# Substitutions in an antibody Fv against citrate lyase acyl carrier protein

Target, citrate lyase acyl carrier protein: MSKKCETAHAGTLESSDVFVRVIPVDTKGVEIELESSVEEIYGDAIRALVLETLKKMKIEGVKLIIQDKGALEYVIKARVQTAILRALGEDKPDWGVL

Starting Fv, numbered sequentially along each chain: VH: QVQLQESGPGLVKPSQTLSLTCSFSGFSLKKKSNRVGWIRQPSGKGLEWLAHIKADDKKYYNPSLKSRLTISKDTSKNQVSLKITSVTAADTAVYFCARESLIENGFDSWGQGTLVTVSS VL: DIQMTQSTSSLSASVGDRVTITCRASQSVHGNLNWYQQKPGKAVKLLIYWAKELQSGVPSRFSGSGSGTDYTLTISSLQQEDFATYFCQQDYKYPYTFGQGTKLEIK

In silico complex, binder last:
Amino acid sequence: MSKKCETAHAGTLESSDVFVRVIPVDTKGVEIELESSVEEIYGDAIRALVLETLKKMKIEGVKLIIQDKGALEYVIKARVQTAILRALGEDKPDWGVL
Amino acid sequence: QVQLQESGPGLVKPSQTLSLTCSFSGFSLKKKSNRVGWIRQPSGKGLEWLAHIKADDKKYYNPSLKSRLTISKDTSKNQVSLKITSVTAADTAVYFCARESLIENGFDSWGQGTLVTVSS
Amino acid sequence: DIQMTQSTSSLSASVGDRVTITCRASQSVHGNLNWYQQKPGKAVKLLIYWAKELQSGVPSRFSGSGSGTDYTLTISSLQQEDFATYFCQQDYKYPYTFGQGTKLEIK
């Protein structure tokens, strides 16, 4: 089943925010390209958070580009969710999975 | 204020190795958000992407030339190098280096280019 | 590889004209499409990224549109300094590829 999926983004490059860009790809799974100002200490935790967020949303077949400027965990989750919904053409988050 | 400058040999004989250097200022490859790529343009023709190198030293090559290309960086000198082995007349072109960002918003700064001619 | 086609290689226009340059990809690039301007003796200049976003310092008469496989660069009122060659480029999949260029000439 094919769906129309477009590249979309959420967030900013400002301090304490995170920029998330979602690109649909042909391959299975999730590819994450991360740069973070706190990557040495929290890079694995950020990747795990992003993967868990996508798993709960049942999302595969995407590449995420993430540039983090020290965002809190809930901000990262929110930006990922928003970028995914925008890529799917959705304006309303599924509050049941939040 | 971002500036890139290519330097190269001008003339290279067939079968030899072409070596190019990109020297840049106004940004650093210490930051993962920066990448440097190489693009070439044969006379009167279009642009061909050759390679780029990321700050974490990951390297990506155009598969049409992959076995002949080597890209490398010297982060402390703000330099990126490209080597092309076994050159032929088809490698005659203007060679550009350019900066791009992690967020893939285009090659936003280019050098002026350096002409390389492959001739006996 | 994703082939990028600019169906018009050369276009003649006058100052003040509205000019449209098109670019078609051999498969969807999902808005991962950039536009560049090239003039002899000058560095190549990024105009538009992500299909529609205007690069800082680029005049507002330039705009981009399109999605999927079909993309357009528009110059709303052509100026003397806009006579150049224009390239589209996709960065969706490696290898990155460019269109062959559209040369915009004085009529």
């Amino acid at each position: 089943m094919s769906k129309k999926c477009e590249t979309a983004h959420a967030g900013t490059l400002e301090s304490s925010d995170v920029f998330v860009r979602v690109i649909p790809v042909d391959t299975k799974g999730v590819e994450i390209e991360l740069e973070s100002s706190v990557e040495e200490i929290y890079g694995d935790a950020i990747r795990a958070l992003v993967l868990e967020t996508l798993k709960k949303m049942k999302i595969e077949g995407v590449k995420l580009i993430i540039q983090d400027k020290g965002a809190l965990e809930y901000v990262i989750k929110a930006r990922v969710q928003t970028a995914i919904l925008r890529a799917l053409g959705e304006d309303k988050p599924d509050w049941g999975v939040l | 204020q971002v500036q890139l400058q290519e330097s190269g040999p001008g003339l290279v004989k067939p079968s030899q190795t072409l070596s190019l250097t990109c020297s840049f200022s106004g940004f650093s490859l210490k930051k993962k958000s920066n990448r440097v790529g190489w693009i070439r343009q044969p006379s009167g023709k279009g642009l061909e992407w050759l390679a780029h190198i990321k700050a974490d030293d990951k390297k990506y090559y155009n598969p049409s030339l992959k076995s002949r290309l080597t890209i490398s960086k010297d982060t402390s000198k703000n330099q990126v190098s490209l080597k092309i082995t076994s050159v032929t007349a088809a490698d005659t072109a203007v060679y550009f280096c350019a900066r791009e960002s992690l967020i893939e918003n285009g090659f936003d700064s280019w050098g002026q280019g350096t002409l390389v001619t492959v001739s006996s | 590889d994703i082939q990028m086609t600019q169906s018009t290689s050369s276009l003649s226009a006058s100052v003040g004209d509205r000019v449209t340059i098109t670019c078609r990809a051999s498969q969807s690039v999902h808005g991962n499409l950039n536009w560049y301007q090239q003039k002899p003796g000058k560095a190549v200049k990024l105009l538009i990224y992500w299909a529609k976003e205007l690069q800082s310092g680029v005049p507002s008469r330039f705009s981009g549109s399109g999605s999927g496989t079909d993309y357009t660069l528009t110059i709303s009122s052509l100026q003397q300094e806009d006579f150049a060659t224009y390239f589209c480029q996709q960065d969706y999949k490696y290898p990155y590829t460019f269109g062959q260029g559209t040369k915009l000439e004085i009529k």

None of these binders was made or assayed, and all structures and binding effects are predictions.

## Round 1

H:N105E replaced a heavy-chain asparagine that had no lasting target contact. The change was predicted to hurt binding badly relative to the starting design. H:Glu105 formed a salt bridge with Arg21 (target residues carry no prefix), while H:Glu104 lost its bridges to Arg21 and Lys63. The adjacent carboxylates probably competed for one basic patch.

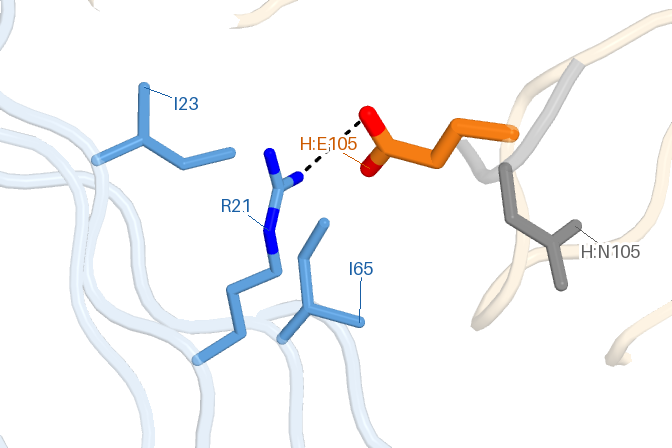
H:N105E near target Arg21, Ile23 and Ile65 (blue), with the old side chain (gray) overlaid on the pose of the new (orange). Throughout, dashed lines are the polar contacts of just the one model drawn; only those that persist from model to model count as bonds in the text.

## Round 2

H:I103W enlarged a residue that lay against Phe19. This form performed worse in the model than the current lead, still the starting design. The tryptophan contacted Glu33, Leu34, Glu35 and Ile65 instead, suggesting that its rigid ring did not fit beside Phe19.

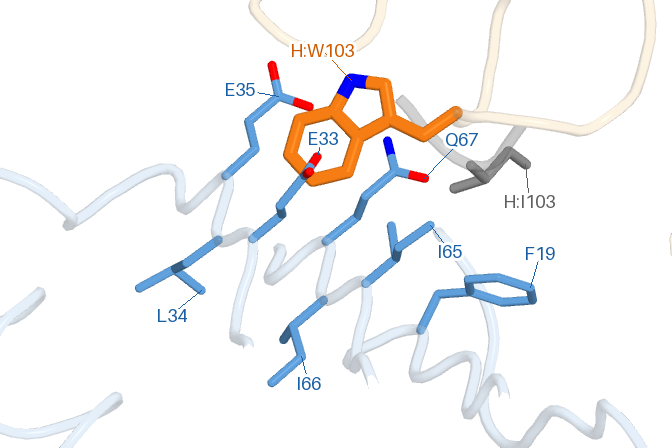
H:I103W with target Phe19, Glu33, Leu34, Glu35 and Ile65.

## Round 3

H:R35K/L102H changed an arginine paired with Glu33 and a leucine touching Glu33 and Ile65. With both present, the binder's hold was expected to loosen. H:His102 hydrogen-bonded to Glu35 and Gln67, but H:Lys35 found no stable partner and H:Lys54 also lost its bridge to Glu33. Losing those charge pairs may have outweighed the new bonds.

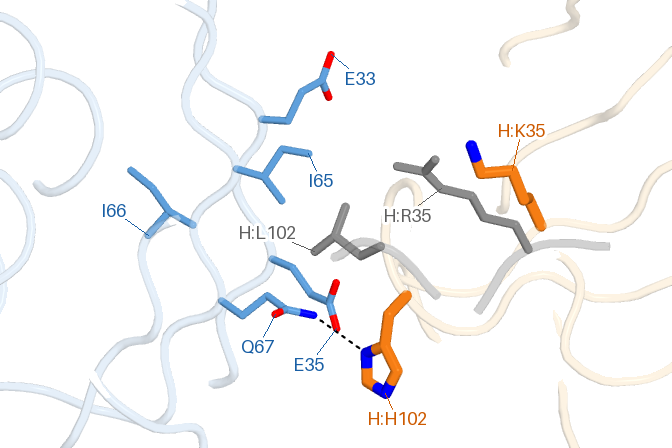
H:R35K/L102H with target Glu33, Glu35, Ile65 and Gln67.

## Round 4

L:Y92N removed a light-chain tyrosine that rested on Ile23 and hydrogen-bonded to the Pro24 backbone. The substitution severely hurt predicted binding. No reliable complex emerged, perhaps because asparagine could supply neither the ring's surface nor its reach.

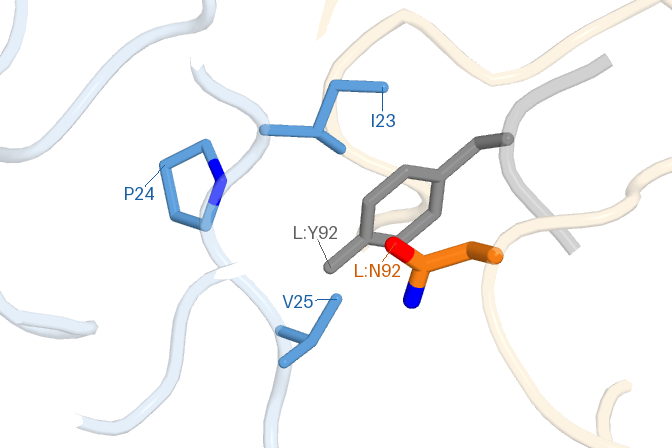
L:Y92N with target Ile23, Pro24 and Val25.

## Round 5

L:K93L replaced the lysine salt-bridged to Asp26. Against the target, this form was computed to perform far worse than the current lead. Its placement was uncertain, but leucine cannot pair with a carboxylate, which likely explained the loss.

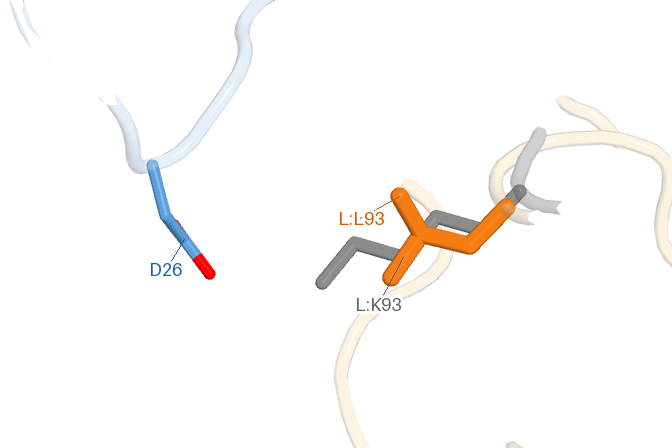
L:K93L with target Asp26.

## Round 6

H:R35K/H:L102V/L:W50Y altered the arginine bridging to Glu33, the leucine against Glu33 and Ile65, and the tryptophan covering His9, Phe19 and Arg21. With these in place, the modelled hold loosened greatly. The Fv could not be positioned with confidence, and no single substitution could be blamed. Conservative swaps apparently did not preserve the fit.

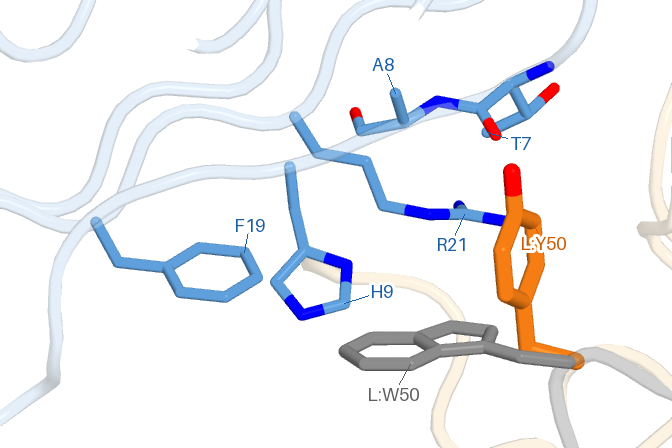
L:W50Y laid onto the earlier design's pose, with target His9, Phe19 and Arg21.

## Round 7

H:S101M/E104T/N105E changed three CDR-H3 residues, of which only H:Glu104 had steady contacts: it bridged Arg21 and Lys63, touched Ile65 and sat near the like-charged Glu33. The change was predicted to help binding, and the variant became the current lead.

H:Glu105 took over both bridges and the Ile65 contact, while H:Met101 and H:Thr104 made no lasting contact. Set beside round 1, this suggested that glutamate suited H:105 once the neighbouring acid was gone, although the methionine may also have contributed.

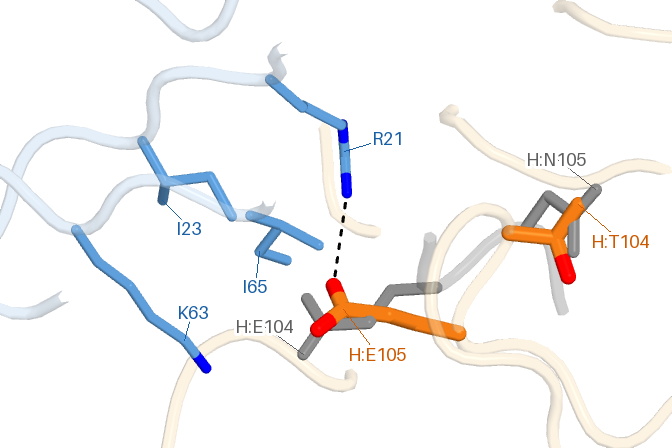
H:E104T/N105E with target Arg21, Lys63 and Ile65.

## Round 8

H:L102F/L:Y92F enlarged the leucine on Glu33 and Ile65 and removed the hydroxyl from the tyrosine at Ile23 and Pro24. This form fared far worse than the current lead in prediction. H:Phe102 added contacts with Glu35 and Ile66, while L:Phe92 stayed against Ile23 and Pro24 without the hydrogen bond. That lost bond or crowding at H:102 could have been responsible.

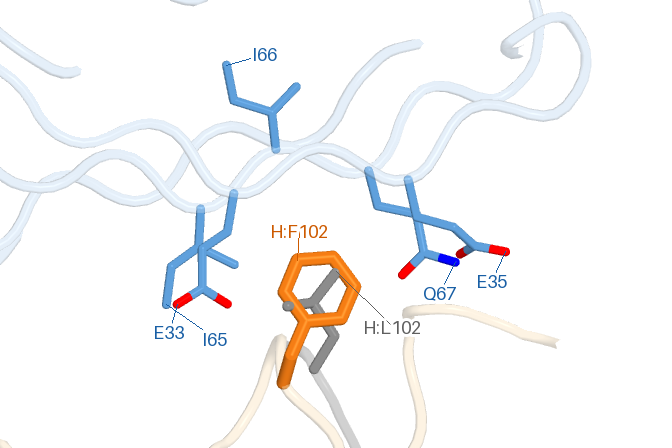
H:L102F with target Glu33, Glu35, Ile65 and Ile66.

## Round 9

H:S33R/L:W50T replaced a serine touching Glu35 and the tryptophan over His9, Phe19 and Arg21. With this pair, the hold was expected to loosen sharply. H:Arg33 bridged to Glu35 but approached the like-charged Lys69, and L:Thr50 reached only Arg21. The H:Glu105 bridge to Lys63 and the L:Asn32 bond to Arg21 also disappeared. Loss of the broad aromatic surface seemed the likelier cause.

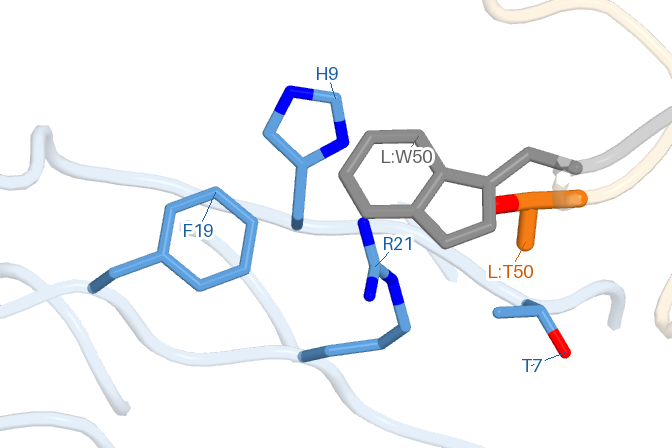
L:W50T with target His9, Phe19 and Arg21.

## Round 10

H:M101N/H:I103L/L:G31D changed a methionine without steady contacts, an isoleucine against Phe19 and Gln67, and a glycine that grazed Arg21. The combination was computed to hurt binding greatly. It gave no dependable pose, so contacts could not explain the result.

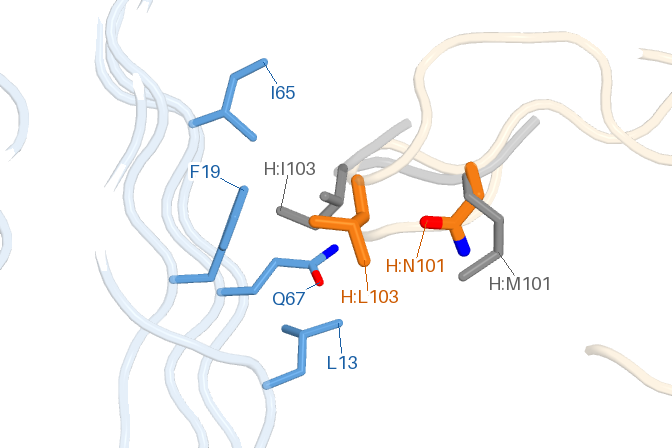
H:M101N/I103L with target Leu13, Phe19, Ile65 and Gln67.

## Round 11

H:K32S/L:H30Y/L:W50N replaced a lysine touching Glu35 and bridging to Glu39, a histidine engaging Glu6, Thr7 and Pro24, and the tryptophan on His9, Phe19 and Arg21. Predicted performance fell far below the current lead's. H:Ser32 hydrogen-bonded to Glu39 and the Leu34 backbone, L:Tyr30 lost the Glu6 bond, and L:Asn50 kept only Arg21. As in round 9, uncovering His9 and Phe19 was a plausible cost.

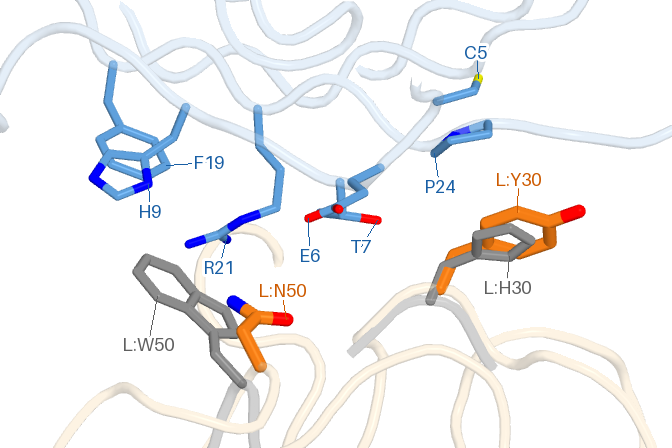
L:H30Y/W50N with target Glu6, Thr7, His9, Phe19, Arg21 and Pro24.

## Round 12

H:K32Y/S33K changed two residues touching Glu35, the first also paired with Glu39. With both present, the hold was predicted to stay about the same, and the current lead was kept. Both new residues lay against Glu35 and hydrogen-bonded to it through their backbones. With added packing on Glu33, Leu34 and Gln67, this may have offset the lost salt bridge.

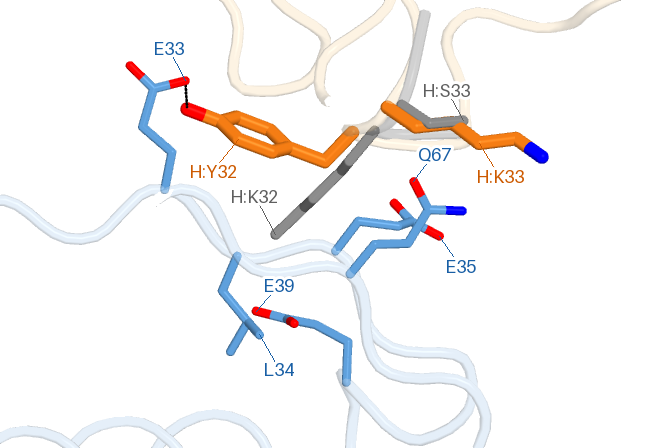
H:K32Y/S33K with target Glu33, Leu34, Glu35, Glu39 and Gln67.

## Round 13

H:G106A added a methyl group to a residue with no persistent target contact. The change helped modelled binding and was carried forward. The alanine made no steady contact either, but the H:Ile103 backbone gained a hydrogen bond to Arg21. Being less flexible than glycine, alanine may have steadied the loop.

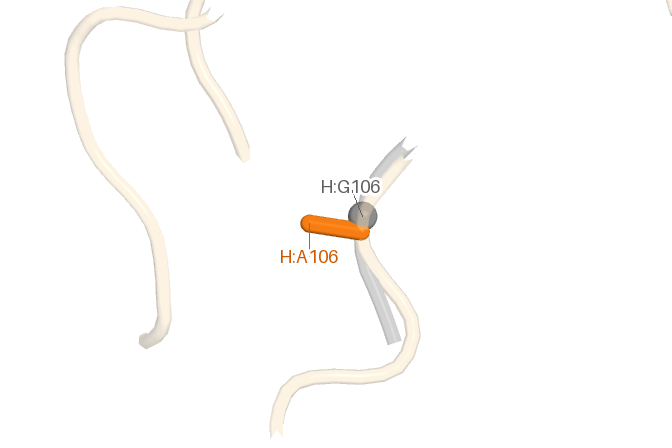
H:G106A, with no target residue near enough to draw.

## Round 14

H:S33R/I103R replaced the serine on Glu35 and the isoleucine that now touched Leu13, Phe19 and Gln67 and bonded to Arg21. This form was predicted to outperform the current lead and took its place.

H:Arg33 formed a salt bridge with Glu35. H:Arg103 stayed against Leu13 and Phe19, its backbone bonding to Gln67, while the H:Thr104 backbone took up Arg21. The added charge pair plausibly helped, with the flexible stem of H:Arg103 preserving nonpolar contact, but neither substitution was tried alone.

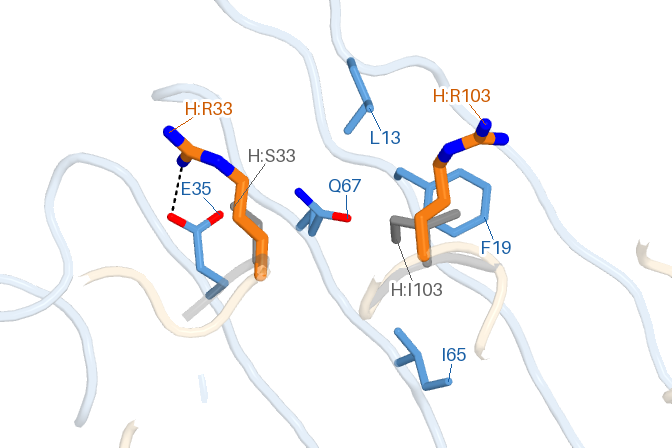
H:S33R/I103R with target Leu13, Phe19, Glu35 and Gln67.

## Round 15

L:H30Y changed the histidine that bonded to Glu6 and Thr7 and leaned on Pro24. With tyrosine there, the computed hold was essentially unchanged, and the current lead stayed. The backbone bond to Thr7 and the Pro24 contact survived, so the lost Glu6 bond appeared dispensable.

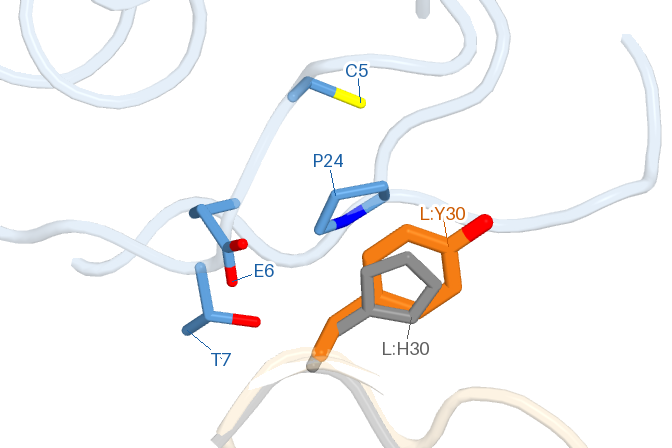
L:H30Y with target Cys5, Glu6, Thr7 and Pro24.

## Round 16

H:L102V/L:N32T shortened the leucine on Glu33, Ile65 and Gln67 and the asparagine hydrogen-bonded to Thr7 and Arg21. The change was predicted to hurt binding and was not kept. H:Val102 reached only Glu33, L:Thr32 merely brushed the target, and H:Thr104 lost its Arg21 bond. Both replacements were probably too short.

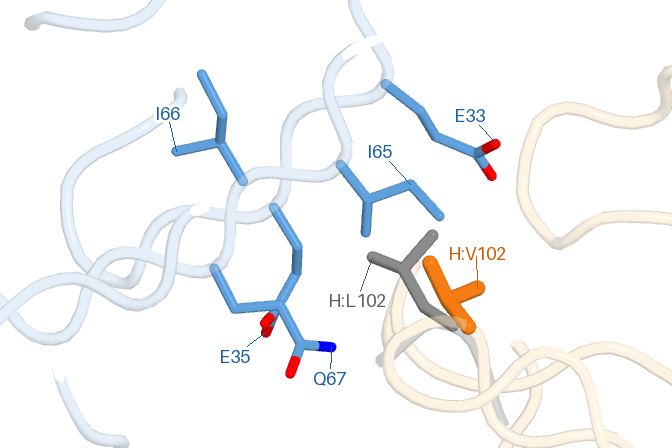
H:L102V with target Glu33, Ile65 and Gln67.

## What the predictions favored

The best design came from round 14 and carried H:S33R/S101M/I103R/E104T/N105E/G106A, with the light chain unchanged. Its interface was modelled confidently, and its predicted binding was far better than the starting design's.

Its sequence: VH: QVQLQESGPGLVKPSQTLSLTCSFSGFSLKKKRNRVGWIRQPSGKGLEWLAHIKADDKKYYNPSLKSRLTISKDTSKNQVSLKITSVTAADTAVYFCAREMLRTEAFDSWGQGTLVTVSS VL: DIQMTQSTSSLSASVGDRVTITCRASQSVHGNLNWYQQKPGKAVKLLIYWAKELQSGVPSRFSGSGSGTDYTLTISSLQQEDFATYFCQQDYKYPYTFGQGTKLEIK

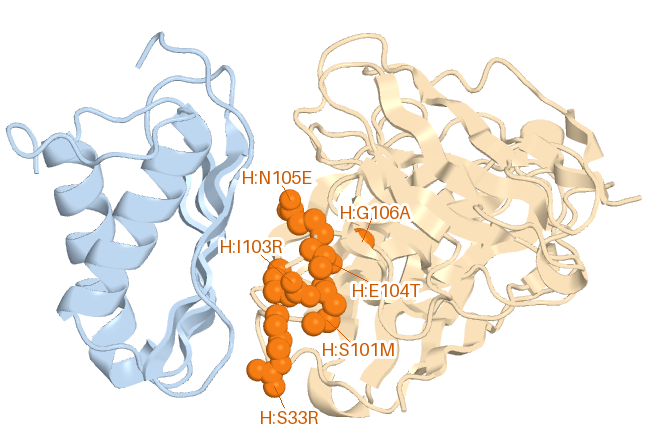
The whole final complex, with the target pale blue, the binder pale orange and side chains that differ from the start as orange spheres.

The predictions favored basic side chains facing the target's acids: H:Arg35 and H:Lys54 at Glu33, H:Arg33 at Glu35, and L:Lys93 at Asp26. Opposite Arg21 and Lys63 they favored a single glutamate, at H:105, with alanine beside it at H:106.

The preferred packing came from L:Trp50 over His9 and Phe19, L:Tyr92 at Ile23 and Pro24, a mid-sized leucine at H:102, and an H:103 side chain able to lie against Phe19. L:Asn32 supplied hydrogen bonds to Thr7 and Arg21, while L:30 and H:32 tolerated some change.

The predictions argued against adjacent acids at H:104 and H:105, tryptophan at H:103, and losing the L:Tyr92 ring or L:Lys93 charge. On the weaker evidence of combined substitutions, they also discouraged shrinking L:Trp50 or replacing H:Arg35, H:Leu102 or L:Asn32.